The target is an L,D-transpeptidase family protein from Leptospira, with the sequence: MIPVSFGRSGLISQEQKREGDGFTPYGSFPIRRILGKENLSIRSLEYTKIQKNDHWSDVPTSKHYNQLIRKKEKGATPLWNSPNYQLFIVIEHNTNPSIPGNGSMIFIHPWEETKPTSGCVGVKLVDLQAILQHLDGSKNPFILIIPSDENN

The starting design is a minibinder of 94 residues: MKEEKSEIPLEDLEGKGRKVFEKILKELFPKVEVSGSTPKKGSIYILPLDEETLKKLRELEKKYKKELEEAGIERVVLFNEDGTLKIIAKKRKK

Folding the sequences together gives this model.
Amino acid sequence: MIPVSFGRSGLISQEQKREGDGFTPYGSFPIRRILGKENLSIRSLEYTKIQKNDHWSDVPTSKHYNQLIRKKEKGATPLWNSPNYQLFIVIEHNTNPSIPGNGSMIFIHPWEETKPTSGCVGVKLVDLQAILQHLDGSKNPFILIIPSDENN
Amino acid sequence: MKEEKSEIPLEDLEGKGRKVFEKILKELFPKVEVSGSTPKKGSIYILPLDEETLKKLRELEKKYKKELEEAGIERVVLFNEDGTLKIIAKKRKK
Repeated sequence: MIPVSFGRSGLISQEQKREGDGFTPYGSFPIRRILGKENLSIRSLEYTKIQKNDHWSDVPTSKHYNQLIRKKEKGATPLWNSPNYQLFIVIEHNTNPSIPGNGSMIFIHPWEETKPTSGCVGVKLVDLQAILQHLDGSKNPFILIIPSDENN
Repeated sequence: MKEEKSEIPLEDLEGKGRKVFEKILKELFPKVEVSGSTPKKGSIYILPLDEETLKKLRELEKKYKKELEEAGIERVVLFNEDGTLKIIAKKRKK
């Protein structure tokens, strides 16, 4: 059992998720993309090595909204200098195509504290590395996030 | 015809159906829990959709047949193209 952190607002359906709302979207998500700062090979899955100028556009008016960008963009989030993006799995919420404002930058990424995230799923780096060692894209892996039953 | 079938996403299951399905998931794969200050808790699972997993799912479906029937669930269907996990339930029996 691996401890994780969710968004500060809790969990919300993908249909209700909005940019900046502090919720982690729940539901089923295919695992298709892994990114990180070091060279890695993951069986039958796309891996992208991050470069120093890489950004992720969380700008709802951008034509690159919720996409990796190989250059600076006004307001977009730089990836290189944050330890959160040392290694991460993309949770494919609101991706290809992206609806402006329905949420962006939802990842499983390193997080060493038990504090909530802003919407991502936080795990320890060593646990994330262990997860990746067992992934195989030919087995069609997916992420299932399920809200707890509040009444027990 | 009085019986209707419906596909219900796993995240929308409640009550008995939710409880029996959580038992099945625990036996298939390790469960991940939130350990934080969020007002709501959830679980995250990372699951392969391969022949071995489907075989284990069929075996567990047999093991928990009575609990599934009591919850109105006819069978569990994995849909691997987009990673959606669904169940098929009958809303009414004759």

The site centres on a target strand running from Pro141 to Pro147. The binder's third strand pairs with it, with backbone hydrogen bonds joining binder Ser43, Tyr45 and Leu47 to target Ile146, Leu144 and Phe142, respectively. In between, binder Ile44 and Ile46 reach toward hydrophobic target residues, including Val121, Ile131 and Ile145. Every verdict on binding comes from a predicted interface, so structures and outcomes alike are computed, not measured. Each trial applies swaps to the parent, the best binder up to that point.

The first trial combines Glu33→Val, Val34→Met and Leu78→Phe, and is predicted to strengthen binding greatly. Loop residue 33 keeps its contact with target Met1 and adds a backbone hydrogen bond to target Ile2. In the second strand, where valine only grazes target Val4, Met34 lies against target Ile2, Val4 and Ile131. Its long, flexible side chain plausibly bridges the target's N-terminal segment and the helix bearing Ile131. Residue 78, in the fourth strand, has no lasting target contact in either form. Elsewhere, binder Val32 meets target Ile131 as binder Ile46 leaves it, and binder Pro39 reaches target Gly7 and Arg8. No single swap can be credited, and all three pass into the new parent.

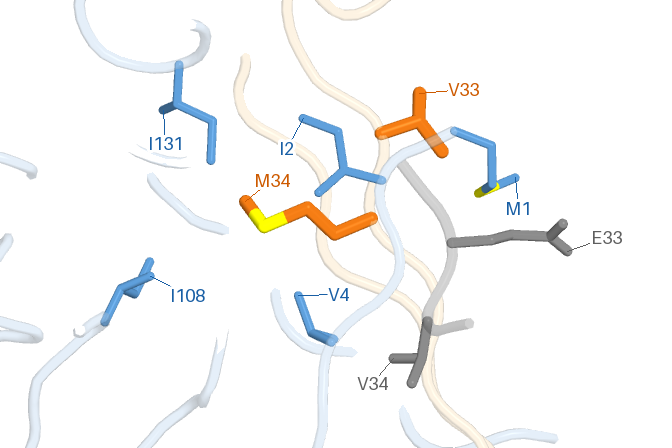
Val34→Met and Glu33→Val near target Met1, Ile2, Val4 and Ile131, with the old binder laid onto the new pose, old side chains gray, new ones orange and target residues blue. Here and below, any dashes link polar atoms that lie close in one sampled model; only those that persist from model to model count as bonds in the text.

Lys31→Arg, Ile46→Ser and Leu47→Glu, in the second trial, are expected to reduce affinity sharply. In the parent, loop residue Lys31 brushes target His134, Ile46 rests against target Ile31 and Ile143, and Leu47 covers target Phe142. The variant cannot be placed reliably on the target, so its contacts are unknown. A likely cause is the arrival of a hydroxyl and a charge on surfaces that suit hydrocarbon side chains.

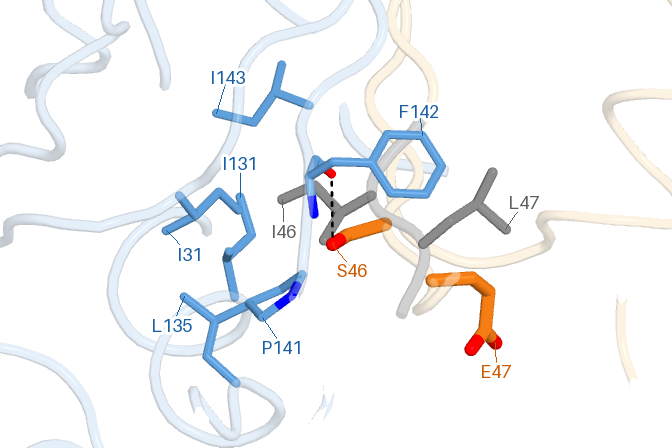
Ile46→Ser and Leu47→Glu, shown with target Ile31, Leu135, Phe142 and Ile143.

The third trial pairs Ile44→Asn with Leu47→Ile, and predicted binding is much weaker. The parent's Ile44 sits among target Phe6, Val121 and Ile145, while the variant finds no dependable binding arrangement. An amide would probably lack hydrogen-bond partners in that hydrophobic cluster, although the altered branching of residue 47 beside target Phe142 may also contribute.

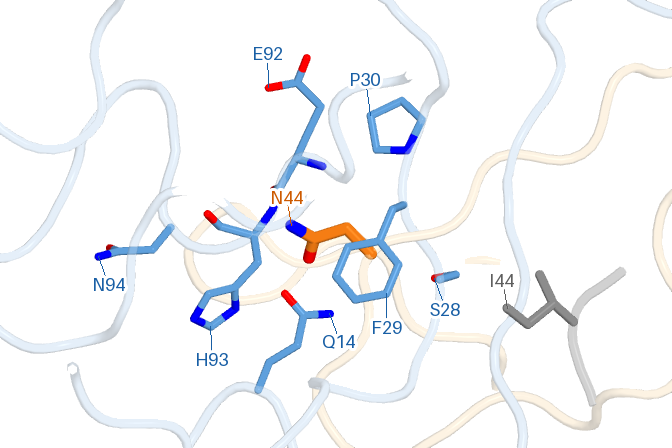
Ile44→Asn, with the variant laid onto the earlier design's pose and target Gln14, Ser28, Phe29, Pro30 and His93 among the residues drawn.

In the fourth trial, Lys31→Glu and Asn80→Glu are expected to enhance affinity. Glu31 settles against target His134, which the lysine only skims, and removing a positive charge beside the histidine may help. Residue 80, in the fourth strand, makes no persistent target contact before or after. Binder Leu10 and Thr84 gain contacts with target Ile146 and Phe142, respectively, while binder Arg18 loses one with target Asp149. The benefit could therefore be partly indirect, and both swaps are carried forward.

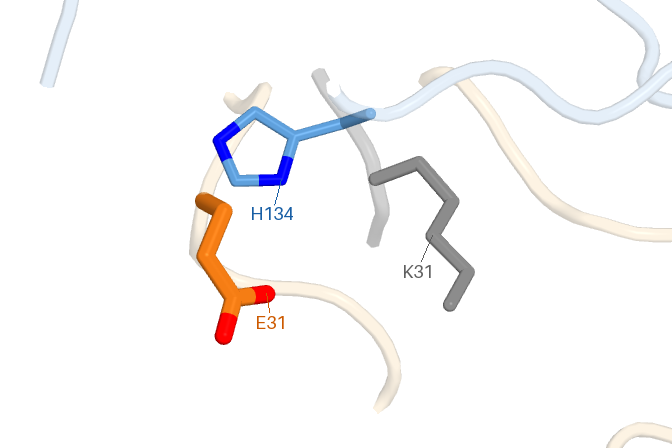
Lys31→Glu beside target His134, with the old binder laid onto the new pose.

The fifth trial introduces Lys19→Asn and Gly42→Glu, a pair predicted to weaken binding severely. Residue 19, in the first helix, gives up a marginal contact with target Glu150. At the start of the third strand, Gly42 sits lightly by target Phe6 and Ile146 to Ser148, whereas glutamate presses against target Phe6, Leu11 and Pro147. Binder Thr38 loses its backbone hydrogen bond to target Phe6, suggesting that a charged side chain in this mostly nonpolar space displaces the neighbouring loop.

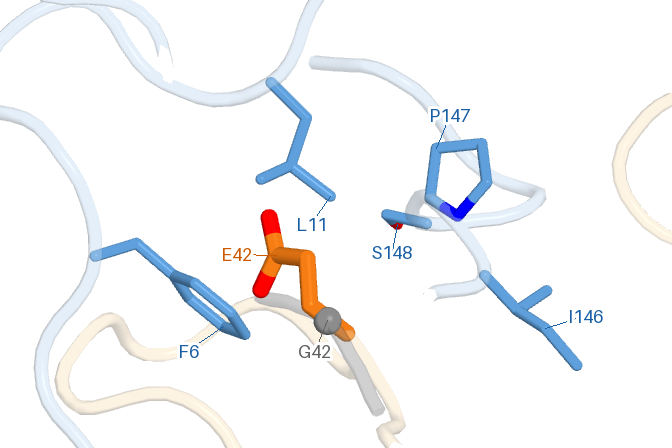
Gly42→Glu among target Phe6, Leu11, Ile146, Pro147 and Ser148.

With Pro39→Thr and Leu47→Phe, the sixth trial brings a large fall in expected affinity. The proline's contacts with target Phe6, Gly7 and Arg8 disappear, and adjacent binder Thr38 loses its bond to target Phe6 and its contact with target Lys115. Phe47 retains the pairing with target Phe142 and also reaches target Leu144. The losses point toward the loop, which proline may hold in shape, but the two swaps are not tested apart.

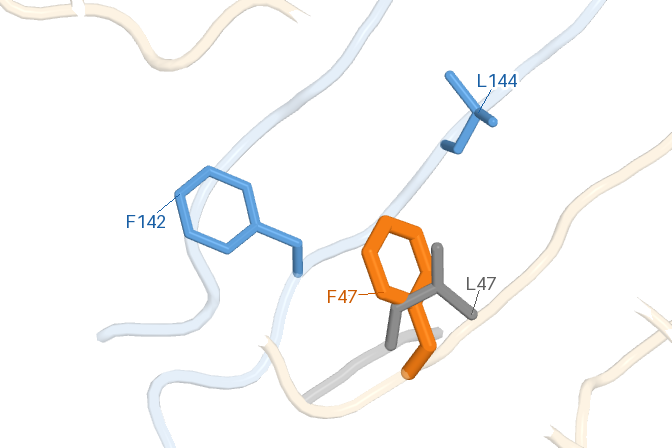
Leu47→Phe next to target Phe142 and Leu144.

The seventh trial makes the swaps Glu31→Lys, Met34→Val and Ile46→Val, and is predicted to weaken binding greatly. Lys31 no longer engages target His134, and Val34 touches target Ile2 without reaching Val4 or Ile131. Residue 46 shifts from target Ile31 and Leu135 to Ile131. Two of these swaps restore starting residues, and the result is consistent with methionine's reach being useful at position 34.

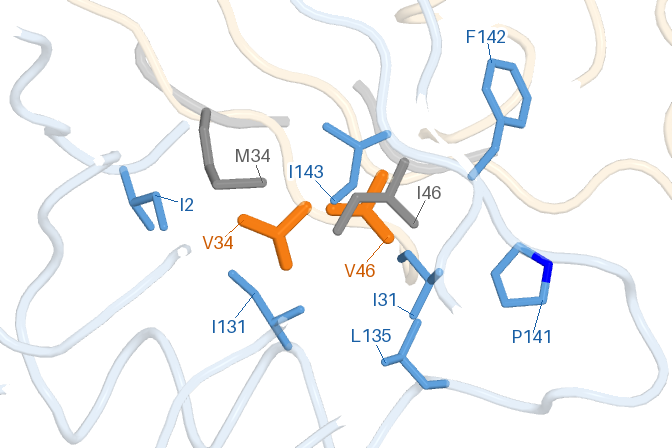
Ile46→Val and Met34→Val with target Ile2, Ile31, Ile131 and Leu135.

Gly36→Phe and Gly42→Phe make up the eighth trial and are expected to reduce affinity steeply. Phe36, in the second strand, stays as loosely associated with target Val4 and Phe6 as the glycine. Phe42 meets target Val4, Phe6, Leu11, Ile145 and Pro147, but binder Met34 loses target Val4, and the bond between binder Val33 and target Ile2 breaks. Since both glutamate and phenylalanine at position 42 accompany a looser hold on the target's N-terminal segment, bulk itself may be the difficulty.

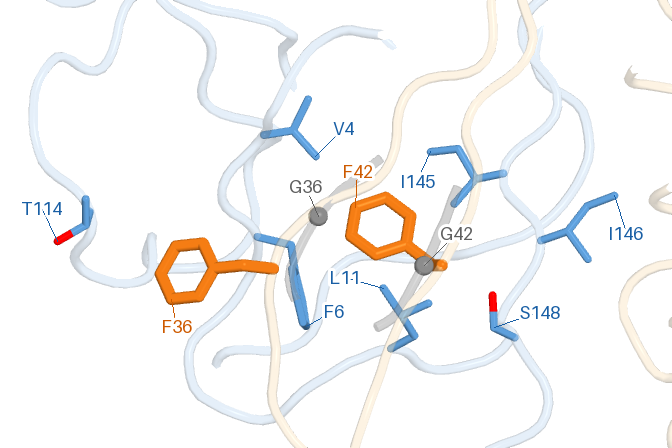
Gly42→Phe and Gly36→Phe with target Val4, Phe6, Leu11 and Ile145.

The ninth trial, Thr38→Asp with Lys41→Glu and Ile46→Val, is predicted to weaken binding. The parent's Thr38 bonds to the backbone of target Phe6 and nestles against target Ser5, Thr114, Lys115 and Pro116, whereas aspartate merely leans on Phe6. In the same loop, Glu41 keeps the backbone pairing with target Ser148 but forfeits the lysine's salt bridge to target Glu150. Val46 holds target Ile31 and loses Leu135. Added negative charge may be poorly suited to a loop so near the target's acidic tail.

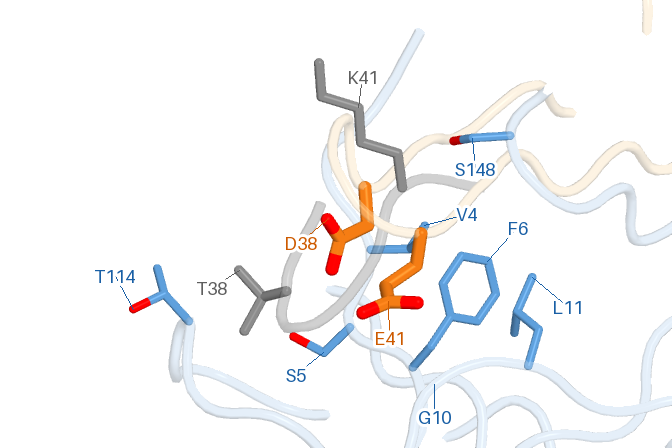
Lys41→Glu and Thr38→Asp near target Ser5, Phe6, Thr114 and Ser148.

In the tenth trial, Ser43→Thr and Ile46→Val leave predicted binding essentially unchanged, and the parent is retained. Thr43 preserves the bond to target Ile146, which involves only backbone atoms. The shorter Val46 makes only glancing contact with target Ile31 and Leu135. Valine thus appears tolerable here, which suggests that the accompanying swaps account for the losses in the seventh and ninth trials.

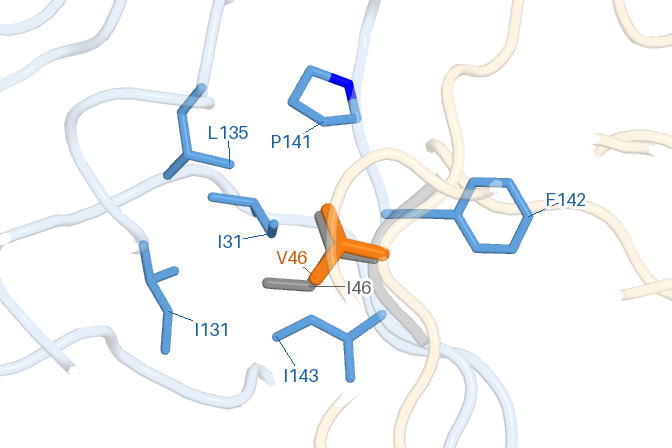
Ile46→Val with target Ile31, Leu135, Pro141 and Phe142.

The eleventh trial tests Val33→Phe, Ser43→Thr and Thr84→Ser, which together are expected to reduce affinity. Residues 33 and 43 keep their backbone bonds, and Phe33 adds contact with target Met1. In the fifth strand, Thr84 fits against target Ser28, Phe29, Pro30 and Phe142, but serine holds none of them steadily. Loss of the threonine methyl group is a reasonable explanation, though a cost from Phe33 cannot be excluded.

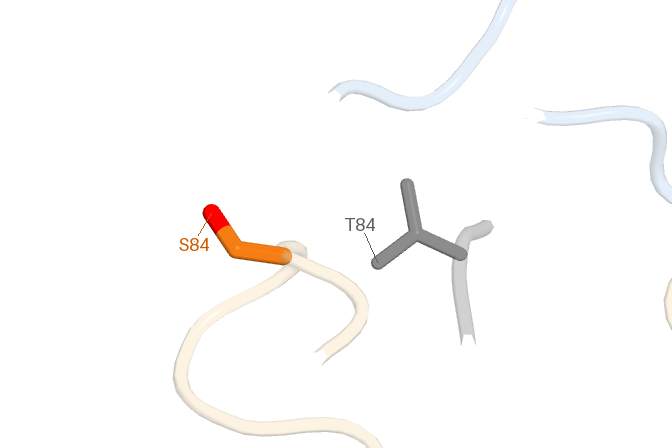
Thr84→Ser, with the old binder laid onto the new pose and no target residue near enough to be drawn.

Met34→Pro and Thr38→Asn, in the twelfth trial, are predicted to weaken binding substantially. Pro34 touches target His134 in place of Ile2, Val4 and Ile131, and binder Val33 loses its bond to target Ile2. Asn38 hydrogen-bonds to the backbone of target Val4 and lies against Val4 and Phe6, abandoning target Thr114 to Pro116. Proline lacks a backbone NH and fits poorly in most strands, so it may distort the pairing with the target's N-terminal segment.

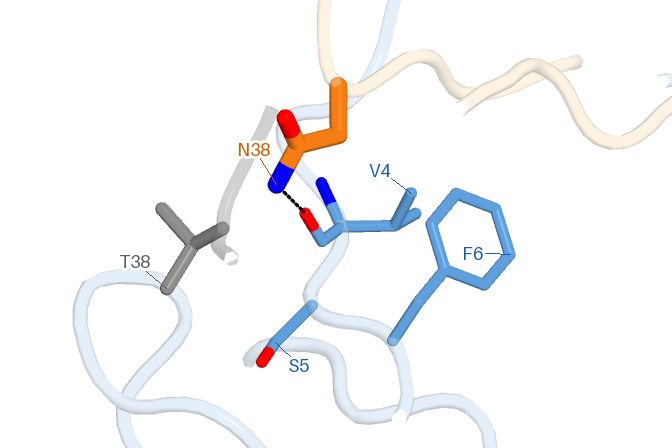
Thr38→Asn beside target Val4, Ser5 and Phe6, with the old binder laid onto the new pose.

The thirteenth trial combines Glu31→Ala, Tyr45→Lys and Asp82→Ser, with little effect on expected affinity, so the parent stands. Ala31 scarcely reaches target His134. Lys45 loses the tyrosine's contact with target Ile146 but keeps the backbone pairing with Leu144, and loop residue 82 still bonds through its backbone to target Arg32. These side chains seem replaceable, and any benefit at position 31 in the fourth trial may owe more to losing lysine than to gaining glutamate.

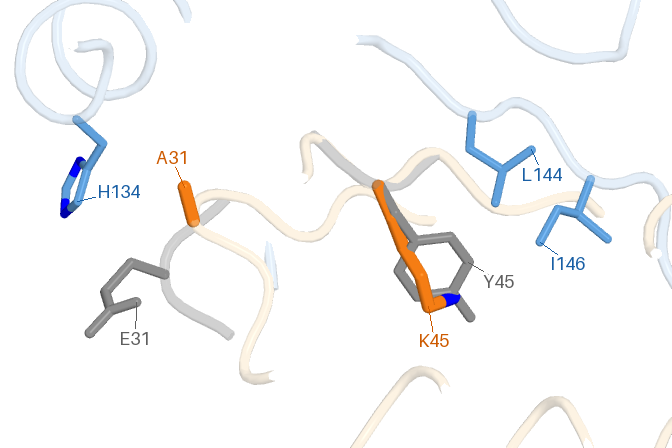
Tyr45→Lys and Glu31→Ala with target His134, Leu144 and Ile146.

For the fourteenth trial, Glu14→Trp, Ile46→Val and Leu47→Gln give much weaker predicted binding. Replacing loop residue Glu14 removes a negative charge near target Asp149, yet no trustworthy complex emerges. Valine at position 46 appears tolerated, so suspicion falls on the bulky tryptophan or on the polar glutamine, a poor substitute for leucine against the ring of target Phe142.

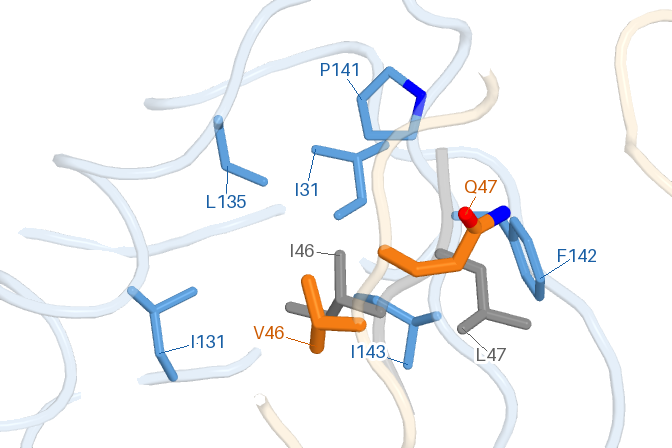
Ile46→Val and Leu47→Gln, shown with target Ile31, Leu135, Phe142 and Ile143.

The fifteenth trial applies Arg18→Ile, Ile44→Leu and Tyr45→Leu, and is expected to reduce affinity greatly. In the first helix, Ile18 still touches target Ile146 but cannot reproduce the arginine's hydrogen bond to the backbone of Pro147. Leu44 keeps target Val121 and Ile145 while trading Phe6 for Ile108 and Ile143, and Leu45 retains only its backbone pairing. Because position 45 appears to accept lysine, the lost arginine bond and the altered shape at position 44 are the likelier causes.

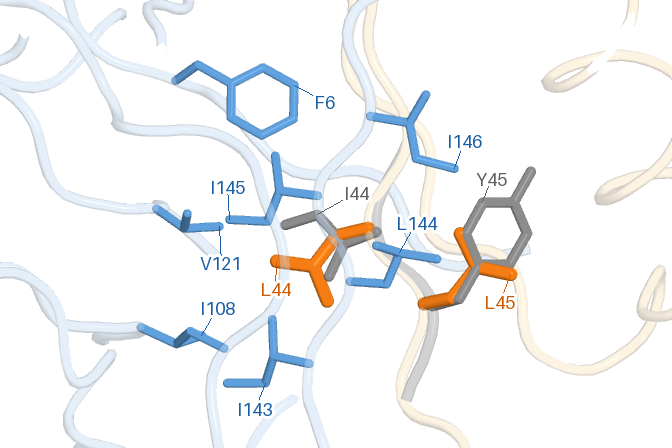
Ile44→Leu and Tyr45→Leu among target Phe6, Ile108, Val121 and Ile143 to Ile146.

The best design overall is the parent established in the fourth trial. It carries Lys31→Glu, Glu33→Val, Val34→Met, Leu78→Phe and Asn80→Glu, and is predicted to bind far more strongly than the starting design, through a confidently modelled interface.

Its sequence is: MKEEKSEIPLEDLEGKGRKVFEKILKELFPEVVMSGSTPKKGSIYILPLDEETLKKLRELEKKYKKELEEAGIERVVFFEEDGTLKIIAKKRKK

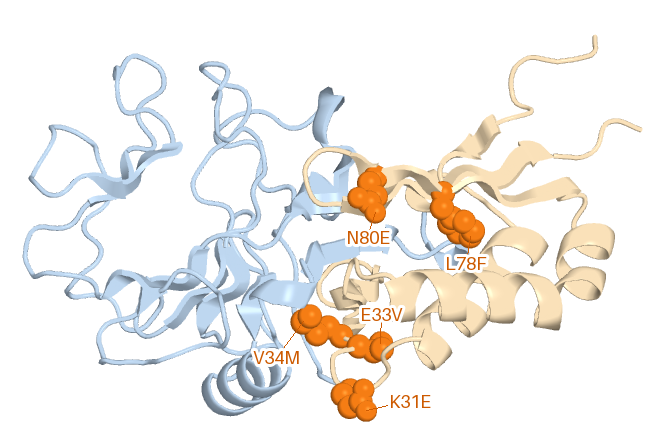
The whole final complex, with the target pale blue, the binder pale orange and side chains that differ from the start as orange spheres.

The predictions favor a binder that pairs its backbone with two stretches of this target, the strand from Phe142 to Ile146 and the N-terminal segment from Ile2 to Phe6. Because the swaps come in groups, preferences at individual positions remain inferences. Along the target strand, the favored binder side chains are hydrophobic: isoleucine at 44, isoleucine or valine at 46, and leucine at 47, with Thr84 also meeting target Phe142. Along the N-terminal segment, they are a long nonpolar residue such as Met34 and a loop containing Thr38 and Pro39, with Gly42 leaving room nearby. Binder Arg18 and Lys41 supply polar links to the target's C-terminal end, while positions 31, 43, 45 and 82 accept some variation. The predictions argue against polar residues at 44, 46 and 47, bulk at 42, proline at 34, and acidic residues at 38 and 41, and against any new local contact that comes at the expense of the hold on the target's N-terminal segment.